# Antibody variants against the ribonuclease P protein component

The target is the protein component of ribonuclease P from Alphaproteobacteria: MPGRLPRLTRRGEFLKVAGRGRKAARPGLVLQALPQPAGGLRLGFTATKKIGNAVARNRAKRRLREAARLTLGEAPPAGWDLVLIARDGTGRRPWPALLGDLRGALRQAGVPEGAAEPGLPPGHAPESAREPRP

The starting design is an antibody Fv: VH: QVQLVQSGAEVKKPGASVKVSCKAFGYGFLFHNTHWVRQAPGQGLEWVGWIYPVLGLTRYAQKFQGRVTMTRDTSISTAYMELSRLRSDDTAVYYCARSRLGLPPGTFDYWGQGTMVTVSS VL: DIQMTQSPSSVSASVGDRVTIACQASQSISNELNWYQQRPGKAPQLLIYKASTLASGVPSRFSGSGSGTDFTLTINSLQPEDFATYYCQQGYSISLTFGGGTKLEIK

Structure prediction before any mutation:
């Protein structure tokens, strides 16, 4: 199942990505991407305090986790540590636009999306691409 | 236009603290690492540390660990560096610098004008 | 921390000369090396990043080369405005370091 991608969990791992990773900012998220040539794909998720309370922050992070699963889960690009940062607009960003923001950020940072045709036109996503609910 | 504007010169006595500000204009301050680099009179450049404003994450050079604190106020796009327990060898120009978005954050493409900090008894 | 050793510490040269400045890292930094120019009384300016890529607006007489531990900055046909101090800097680690600088003086 695509949701089984390894996670960054330690402060030191987030520090390394923040200090060395390439960054791309989009309306729906900020992406940090650090090449890890000998590794697979690992994901970290965090949120700015500007989003609001813990409920709002957790919802925004969940939206980013699901976007990453759909965009990267079928053919995860090896050799990357990625941190996805939810921002004040992440929770309200329309789902097709949030998926587009992630794909755009990946391209800007030089991260391949993996499998062919990950950029299906908006509105053609299968049921598994639906915005998750809490 | 991208610009970093720093606070004015400071004169301090040994043992005091100094807090230098760096206000960002013309770019997404939140998304760029801000670095601090100092230069003693007639000497080379010395990296002090960085802050990543969106997360408030910091990293300091080992020499300054325990004496330096980097903070930011994202509402006014301003980074701060505070150096405590000042010594005469902390006399230097302190620069802030932006690292470029889209590349590794260790490349400084824009610099502030510098803030002279003089520590004398 | 990664130590950056620059040589020479100073060099005297004339307008039109070719100058080479060396920078050595204490461990491999791949191509994550930057060069800065600092004119007297001014903040440093980025010249070269990723060892060999010229920053915007930098004249083509500047070039950089190297990877791993050994890097060079070359200035072909010096101009009067090139008399400044040059610094290398590694961007590989989350803790950054500079070389000691090379002062380029008019002969």
């Amino acid at each position: 199942m695509p949701g089984r991608l390894p996670r960054l969990t330690r402060r030191g791992e987030f520090l390394k990505v923040a200090g060395r990773g390439r960054k791309a900012a989009r309306p729906g998220l900020v992406l940090q991407a650090l090449p890890q040539p000998a590794g697979g794909l690992r994901l970290g998720f965090t949120a700015t305090k500007k989003i609001g309370n813990a409920v709002a922050r957790n919802r925004a992070k969940r939206r980013l986790r699901e976007a990453a699963r759909l965009t990267l889960g079928e053919a995860p690009p090896a050799g990357w540590d990625l941190v996805l940062i939810a921002r004040d607009g992440t929770g309200r960003r329309p789902w097709p636009a949030l998926l587009g923001d992630l794909r755009g950020a990946l391209r800007q940072a030089g991260v391949p999306e993996g499998a062919a045709e990950p950029g299906l036109p908006p509105g053609h996503a299968p049921e598994s691409a639906r915005e998750p609910r809490p | 236009q991208v610009q970093l504007v720093q606070s004015g010169a400071e004169v301090k006595k040994p043992g005091a603290s100094v807090k230098v500000s760096c206000k960002a204009f013309g770019y997404g301050f939140l998304f760029h690492n801000t670095h601090w680099v100092r230069q003693a009179p007639g000497q080379g450049l010395e990296w002090v540390g960085w802050i990543y404003p969106v997360l408030g994450l910091t990293r300091y050079a080992q020499k300054f660990q325990g004496r330096v604190t980097m903070t930011r106020d994202t509402s006014i796009s301003t980074a701060y560096m505070e150096l405590s327990r000042l010594r005469s060898d902390d006399t230097a120009v302190y620069y802030c610098a932006r690292s470029r978005l889209g590349l590794p954050p260790g490349t400084f493409d824009y610099w502030g004008q510098g803030t002279m900090v003089t520590v004398s008894s | 921390d990664i130590q950056m050793t620059q040589s020479p510490s100073s060099v005297s040269a004339s307008v039109g000369d070719r100058v080479t400045i060396a920078c050595q890292a204490s461990q491999s930094i791949s191509n994550e090396l930057n060069w800065y120019q600092q004119r007297p009384g001014k903040a440093p300016q980025l010249l070269i990043y990723k060892a060999s890529t010229l920053a915007s607006g930098v004249p083509s007489r500047f070039s950089g080369s190297g990877s791993g531990t050994d890097f060079t900055l070359t200035i072909n046909s010096l101009q009067p405005e090139d008399f400044a101090t040059y610094y290398c800097q590694q961007g590989y680690s989350i803790s950054l370091t500079f070389g000691g600088g090379t002062k380029l003086e008019i002969k």

Binder residues are marked VH or VL and numbered sequentially along each chain; unmarked residues belong to the target. The site combines a helix, running through Leu15, Lys16, Ala18, Gly19 and Arg20, with strands that bear Lys23, Ala25, Val30, Gln32 and Ile85.

Nothing here is measured in a lab: the structures are computed, and each effect is judged from a model's prediction of the interface. Every round mutates the working design, meaning the best variant so far.

## 1. VH Y52F

VH Tyr52, in CDR-H2, rests against Ala18, Lys23, Gln32 and Ile85. Does removing its hydroxyl matter?

Prediction: The mutation is predicted to be neutral, and tyrosine stays. Phenylalanine keeps the same partners, although VH Pro105 loses touch with Gly19. The hydroxyl appears to contribute little.

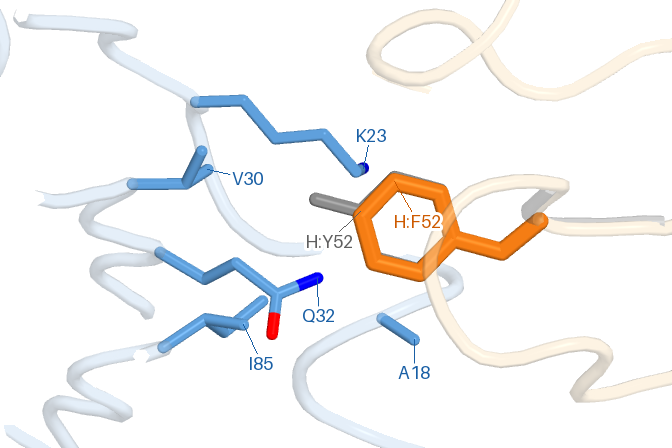
VH Y52F, with the old side chain in gray, the new one in orange, and target residues Ala18, Lys23, Val30, Gln32 and Ile85 in blue. Dashes in these pictures mark polar contacts in a single prediction; only those that persist from model to model count as bonds in the text.

## 2. VH L57V

VH Leu57, also in CDR-H2, meets Leu15 on the target helix. What happens with the shorter valine?

Prediction: Predicted binding is weaker, so leucine remains. The model cannot place this variant reliably, but valine may lack the reach to cover Leu15.

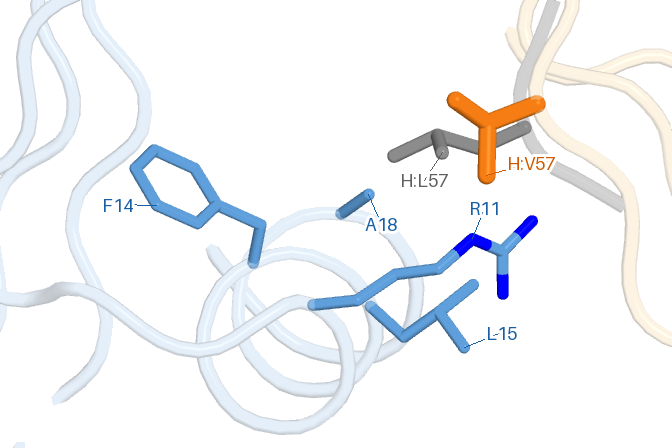
VH L57V laid onto the working design's pose, near Phe14, Leu15 and Ala18.

## 3. VH Y52R

The ring of VH Tyr52 lies among Ala18, Lys23, Gln32 and Ile85. How does a flexible, positively charged arginine fare there?

Prediction: It underperforms in silico and is dropped. Its contacts are uncertain; plausibly it gives up ring packing while bringing a like charge toward Lys23.

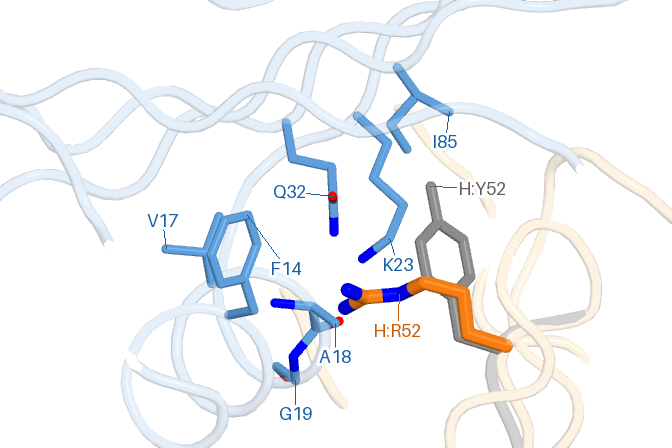
VH Y52R overlaid on the working design's pose, with Ala18, Lys23, Gln32 and Ile85.

## 4. VH N33M and VH L57D

VH Asn33, in CDR-H1, hydrogen-bonds to Lys23 and the Ala18 backbone, while VH Leu57 touches Leu15. What if they become methionine and aspartate?

Prediction: The pair is predicted to be deleterious and is discarded. No dependable complex emerges. Methionine cannot reproduce the amide's hydrogen bonds, and aspartate is a poor partner for leucine, so either or both could be responsible.

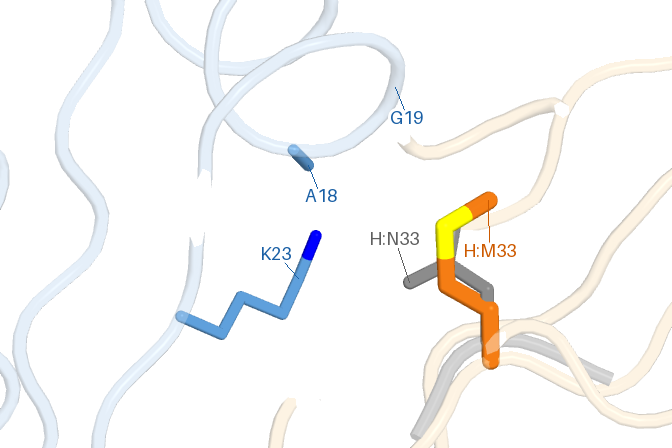
VH N33M placed on the working design's pose, beside Ala18, Gly19 and Lys23.

## 5. VH F31Y

VH Phe31, in CDR-H1, sits against Ala25, Val30 and Arg87. What does adding a hydroxyl do?

Prediction: Predicted binding is reduced, and phenylalanine stays. The binding geometry is unresolved, but a longer ring system with a polar tip may fit poorly against nonpolar Ala25 and Val30.

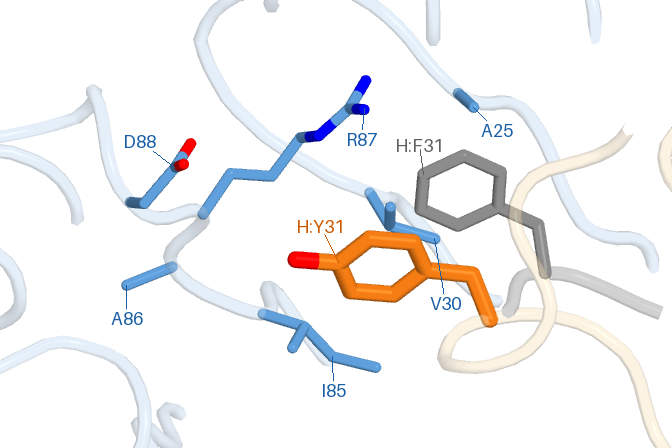
VH F31Y with Ala25, Val30, Ile85 and Arg87.

## 6. VH Y52W

VH Tyr52 spans helix residue Ala18 and strand residues Lys23, Gln32 and Ile85. How does the larger tryptophan compare?

Prediction: Tryptophan underperforms in silico and is not kept. The model settles on no trustworthy arrangement, perhaps because the double ring is too bulky for this space.

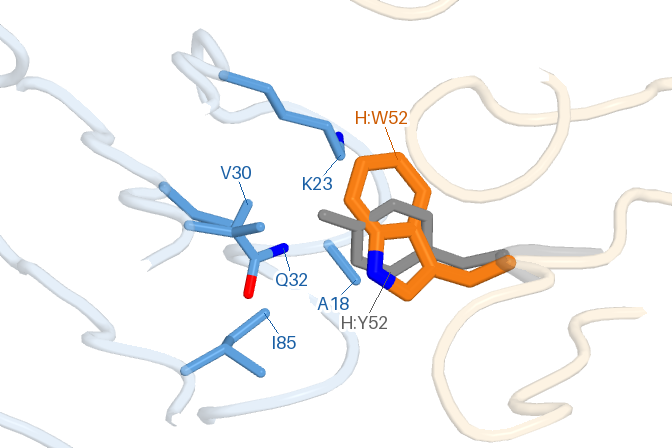
VH Y52W superimposed on the working design's pose, among Ala18, Lys23, Gln32 and Ile85.

## 7. VH L57E

VH Leu57 contacts Leu15 on a helix rich in basic residues. What is the effect of glutamate here?

Prediction: The mutation is predicted to be deleterious, leaving leucine in place. Glutamate's position is uncertain. Together with valine's result, this suggests a need for both reach and nonpolar character.

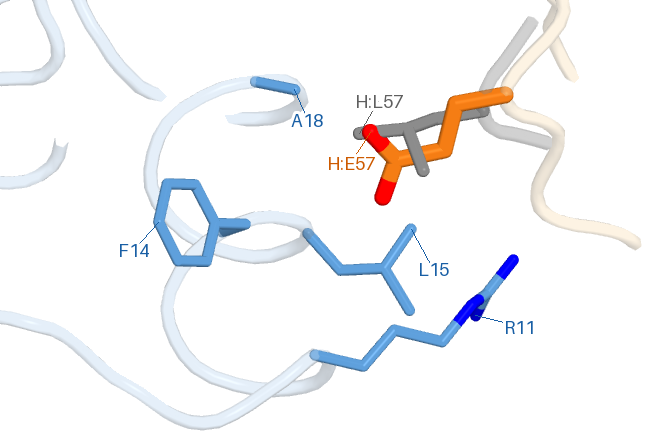
VH L57E laid onto the working design's pose, near Arg11, Phe14 and Leu15.

## 8. VL S93D

VL Ser93, in CDR-L3, only grazes Arg20. What follows from making it a negatively charged aspartate?

Prediction: Predicted binding is weaker, and serine is retained. There is no reliable structure for the variant, and serine's slight contact does not explain the loss.

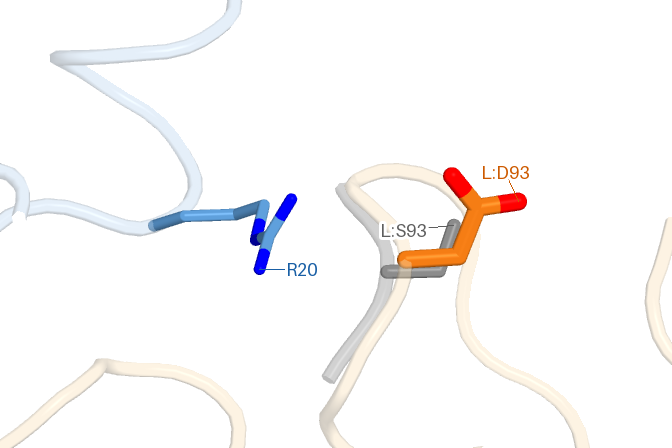
VL S93D beside Arg20.

## 9. VH Y52M

VH Tyr52 presents an aromatic ring to Ala18, Lys23, Gln32 and Ile85. What if nonpolar, flexible methionine takes its place?

Prediction: Predicted binding is reduced, so tyrosine stays. Methionine's contacts cannot be assigned with confidence. Since only phenylalanine matches tyrosine among the replacements, the position seems to prefer a single flat ring.

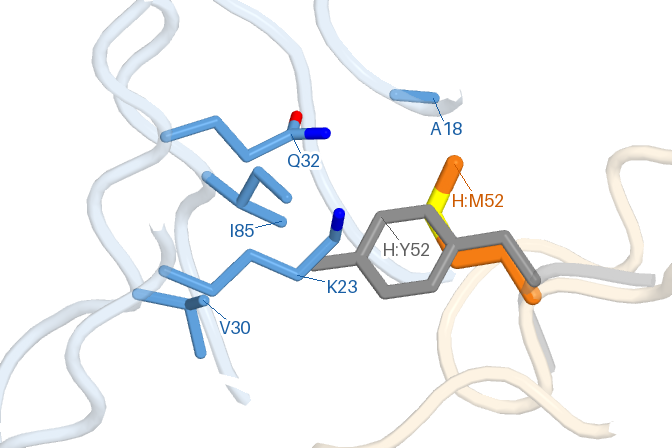
VH Y52M overlaid on the working design's pose, with Ala18, Lys23, Gln32 and Ile85.

## 10. VH V54L

VH Val54, in CDR-H2, leans on Ile85. What does lengthening it to leucine do?

Prediction: Predicted binding is improved, and VH Leu54 enters the working design. It keeps Ile85 and also reaches Val30 and Thr48, probably covering the strands' nonpolar surface more fully. The gain comes even though VH Tyr52 loses contact with Ala18 and Gln32, and VH Pro105 with Gly19.

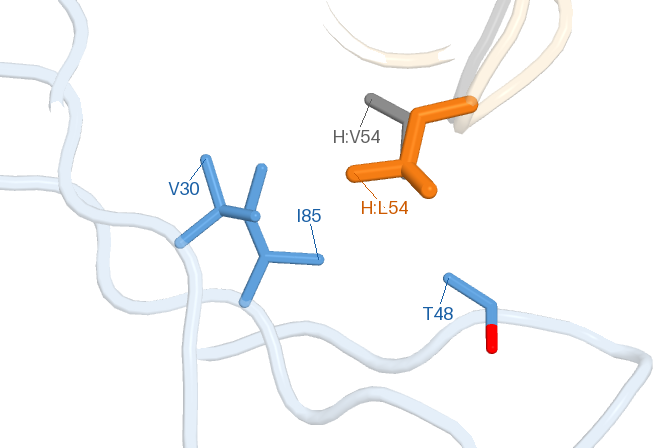
VH V54L with Val30, Thr48 and Ile85.

## 11. VL I94D

In the working design, VL Ile94 of CDR-L3 lies against Lys16. How does exchanging it for aspartate turn out?

Prediction: Predicted binding is much stronger, and the mutation is carried forward. VL Asp94 forms a salt bridge with Lys16, so a carboxylate likely suits this basic stretch of helix better than a hydrocarbon does. Placement seems to matter, given the opposite result for aspartate at VL position 93.

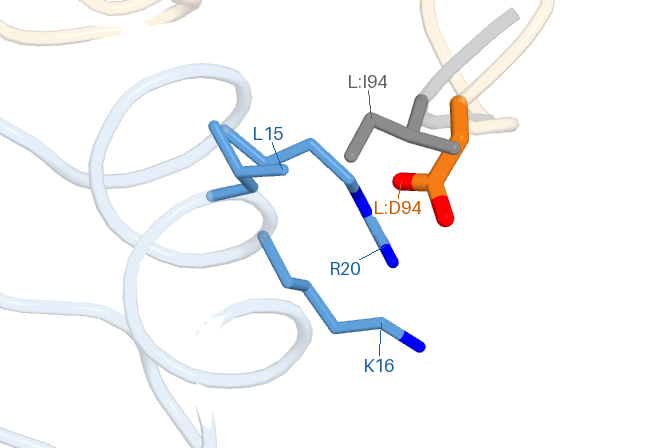
VL I94D with Leu15, Lys16 and Arg20.

## 12. VH D109A

VH Asp109, in CDR-H3, makes no consistent contact with the target. Does trimming it to alanine have any effect?

Prediction: The mutation is predicted to be beneficial and joins the working design. Alanine has no stable target partner either. Elsewhere, VH Leu101 loses its packing against Lys23, and VL Lys50 comes near the like-charged Arg22. These contacts do not account for the gain, which may be indirect.

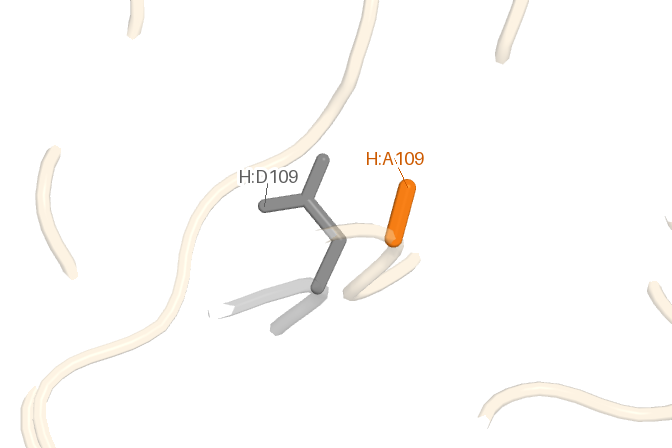
VH D109A, with no target residue near enough to be drawn.

## 13. VH N33S and VH L54I

VH Asn33 hydrogen-bonds to the Ala18 backbone, and VH Leu54 covers Val30, Thr48 and Ile85. What happens when they become serine and isoleucine?

Prediction: Predicted binding is sharply reduced, and neither mutation is kept. The model finds no convincing placement. Serine may be too short for the hydrogen bond, and isoleucine's earlier branch may spoil the packing, but the effects cannot be separated.

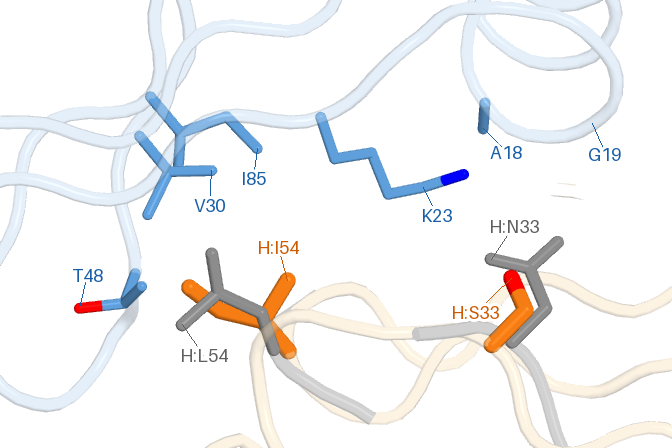
VH N33S and VH L54I with Ala18, Lys23, Val30, Thr48 and Ile85.

## 14. VH F31V and VH L101T

VH Phe31 contacts Ala25, Val30 and Arg87, while VH Leu101 of CDR-H3 just brushes Lys23. How do the smaller valine and threonine fare together?

Prediction: The pair outperforms the working design in silico, and both are adopted. VH Val31 keeps Ala25 and Val30 but not Arg87, and VH Thr101 lightly touches Gln108. VH Asn33 regains its hydrogen bond to Lys23, and VH Tyr52 its contact with Gln32. Smaller side chains may let the loops settle, though neither mutation can be credited alone.

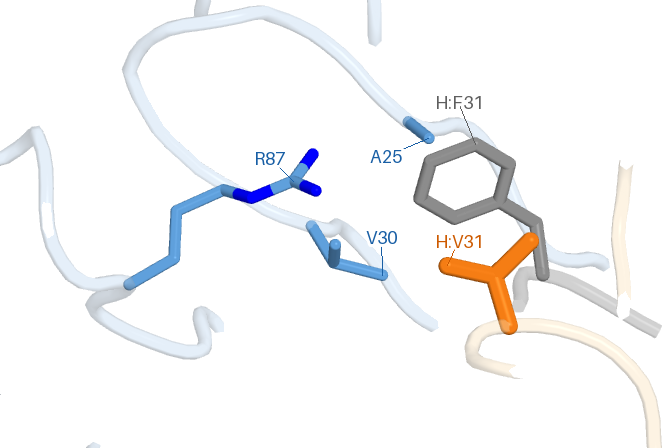
VH F31V with Ala25, Val30 and Arg87.

## 15. VH H32W

VH His32, in CDR-H1, makes only glancing contact with Lys23. What does the broader tryptophan change?

Prediction: Predicted binding is essentially unchanged, so histidine stays. Tryptophan packs against Lys23, but VH Asn33 loses its hydrogen bond to that lysine, and the two changes may cancel.

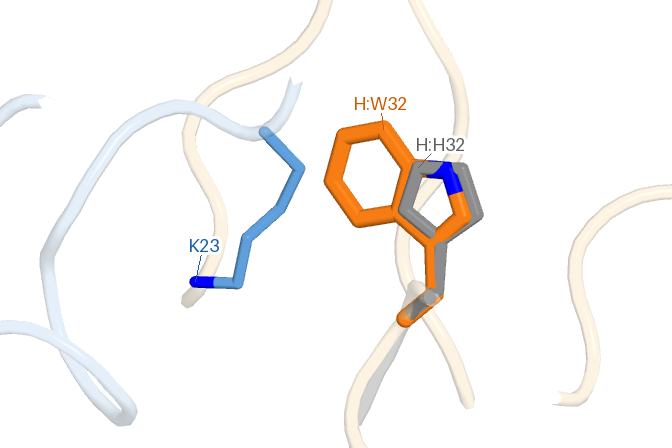
VH H32W beside Lys23.

## What does this target want from a binder?

The best design overall carries VH F31V, V54L, L101T and D109A with VL I94D. It far outperforms the start in silico, and its interface is modelled with confidence.

Its sequence is: VH: QVQLVQSGAEVKKPGASVKVSCKAFGYGFLVHNTHWVRQAPGQGLEWVGWIYPLLGLTRYAQKFQGRVTMTRDTSISTAYMELSRLRSDDTAVYYCARSRTGLPPGTFAYWGQGTMVTVSS VL: DIQMTQSPSSVSASVGDRVTIACQASQSISNELNWYQQRPGKAPQLLIYKASTLASGVPSRFSGSGSGTDFTLTINSLQPEDFATYYCQQGYSDSLTFGGGTKLEIK

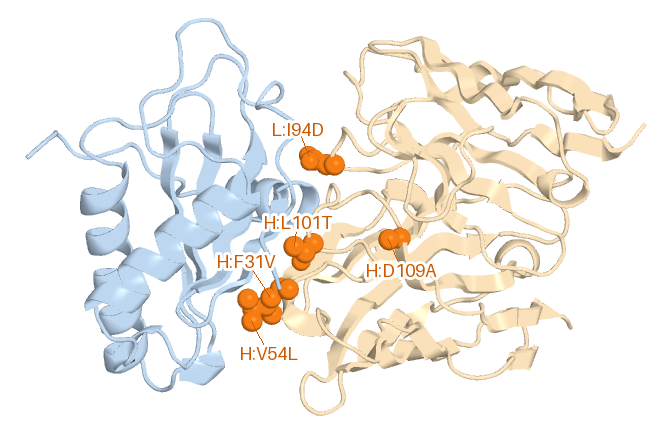
The final complex, with the target in pale blue, the binder in pale orange, and side chains that differ from the start as orange spheres.

On the strands, the predictions favor nonpolar side chains of well-matched size. That means a single aromatic ring at VH 52, leucine at VH 54 beside VH Leu55 over Thr48 and Ile85, and a nonpolar VH 31 against Ala25 and Val30, where valine serves in combination with VH Thr101.

Along the helix, they favor VH Leu57 on Leu15 and, above all, aspartate at VL 94, whose salt bridge is to Lys16 when introduced and to Arg20 in the final model. That model also retains hydrogen bonds from VH Asn33 to Lys23 and the Ala18 backbone, although this asparagine is only ever mutated alongside another residue. VH Trp50 on Ala18 and Gly19, VH Pro105 on Arg20 and Gly21, and a backbone hydrogen bond from VL Tyr92 to Arg20 complete the interface but are untested. Away from direct contact, alanine is preferred to aspartate at VH 109.

The predictions disfavor arginine, tryptophan or methionine at VH 52, valine or glutamate at VH 57, tyrosine at VH 31, and aspartate at VL 93. Basic as this site is, an added negative charge is expected to help only where it is well placed to pair with a lysine or arginine.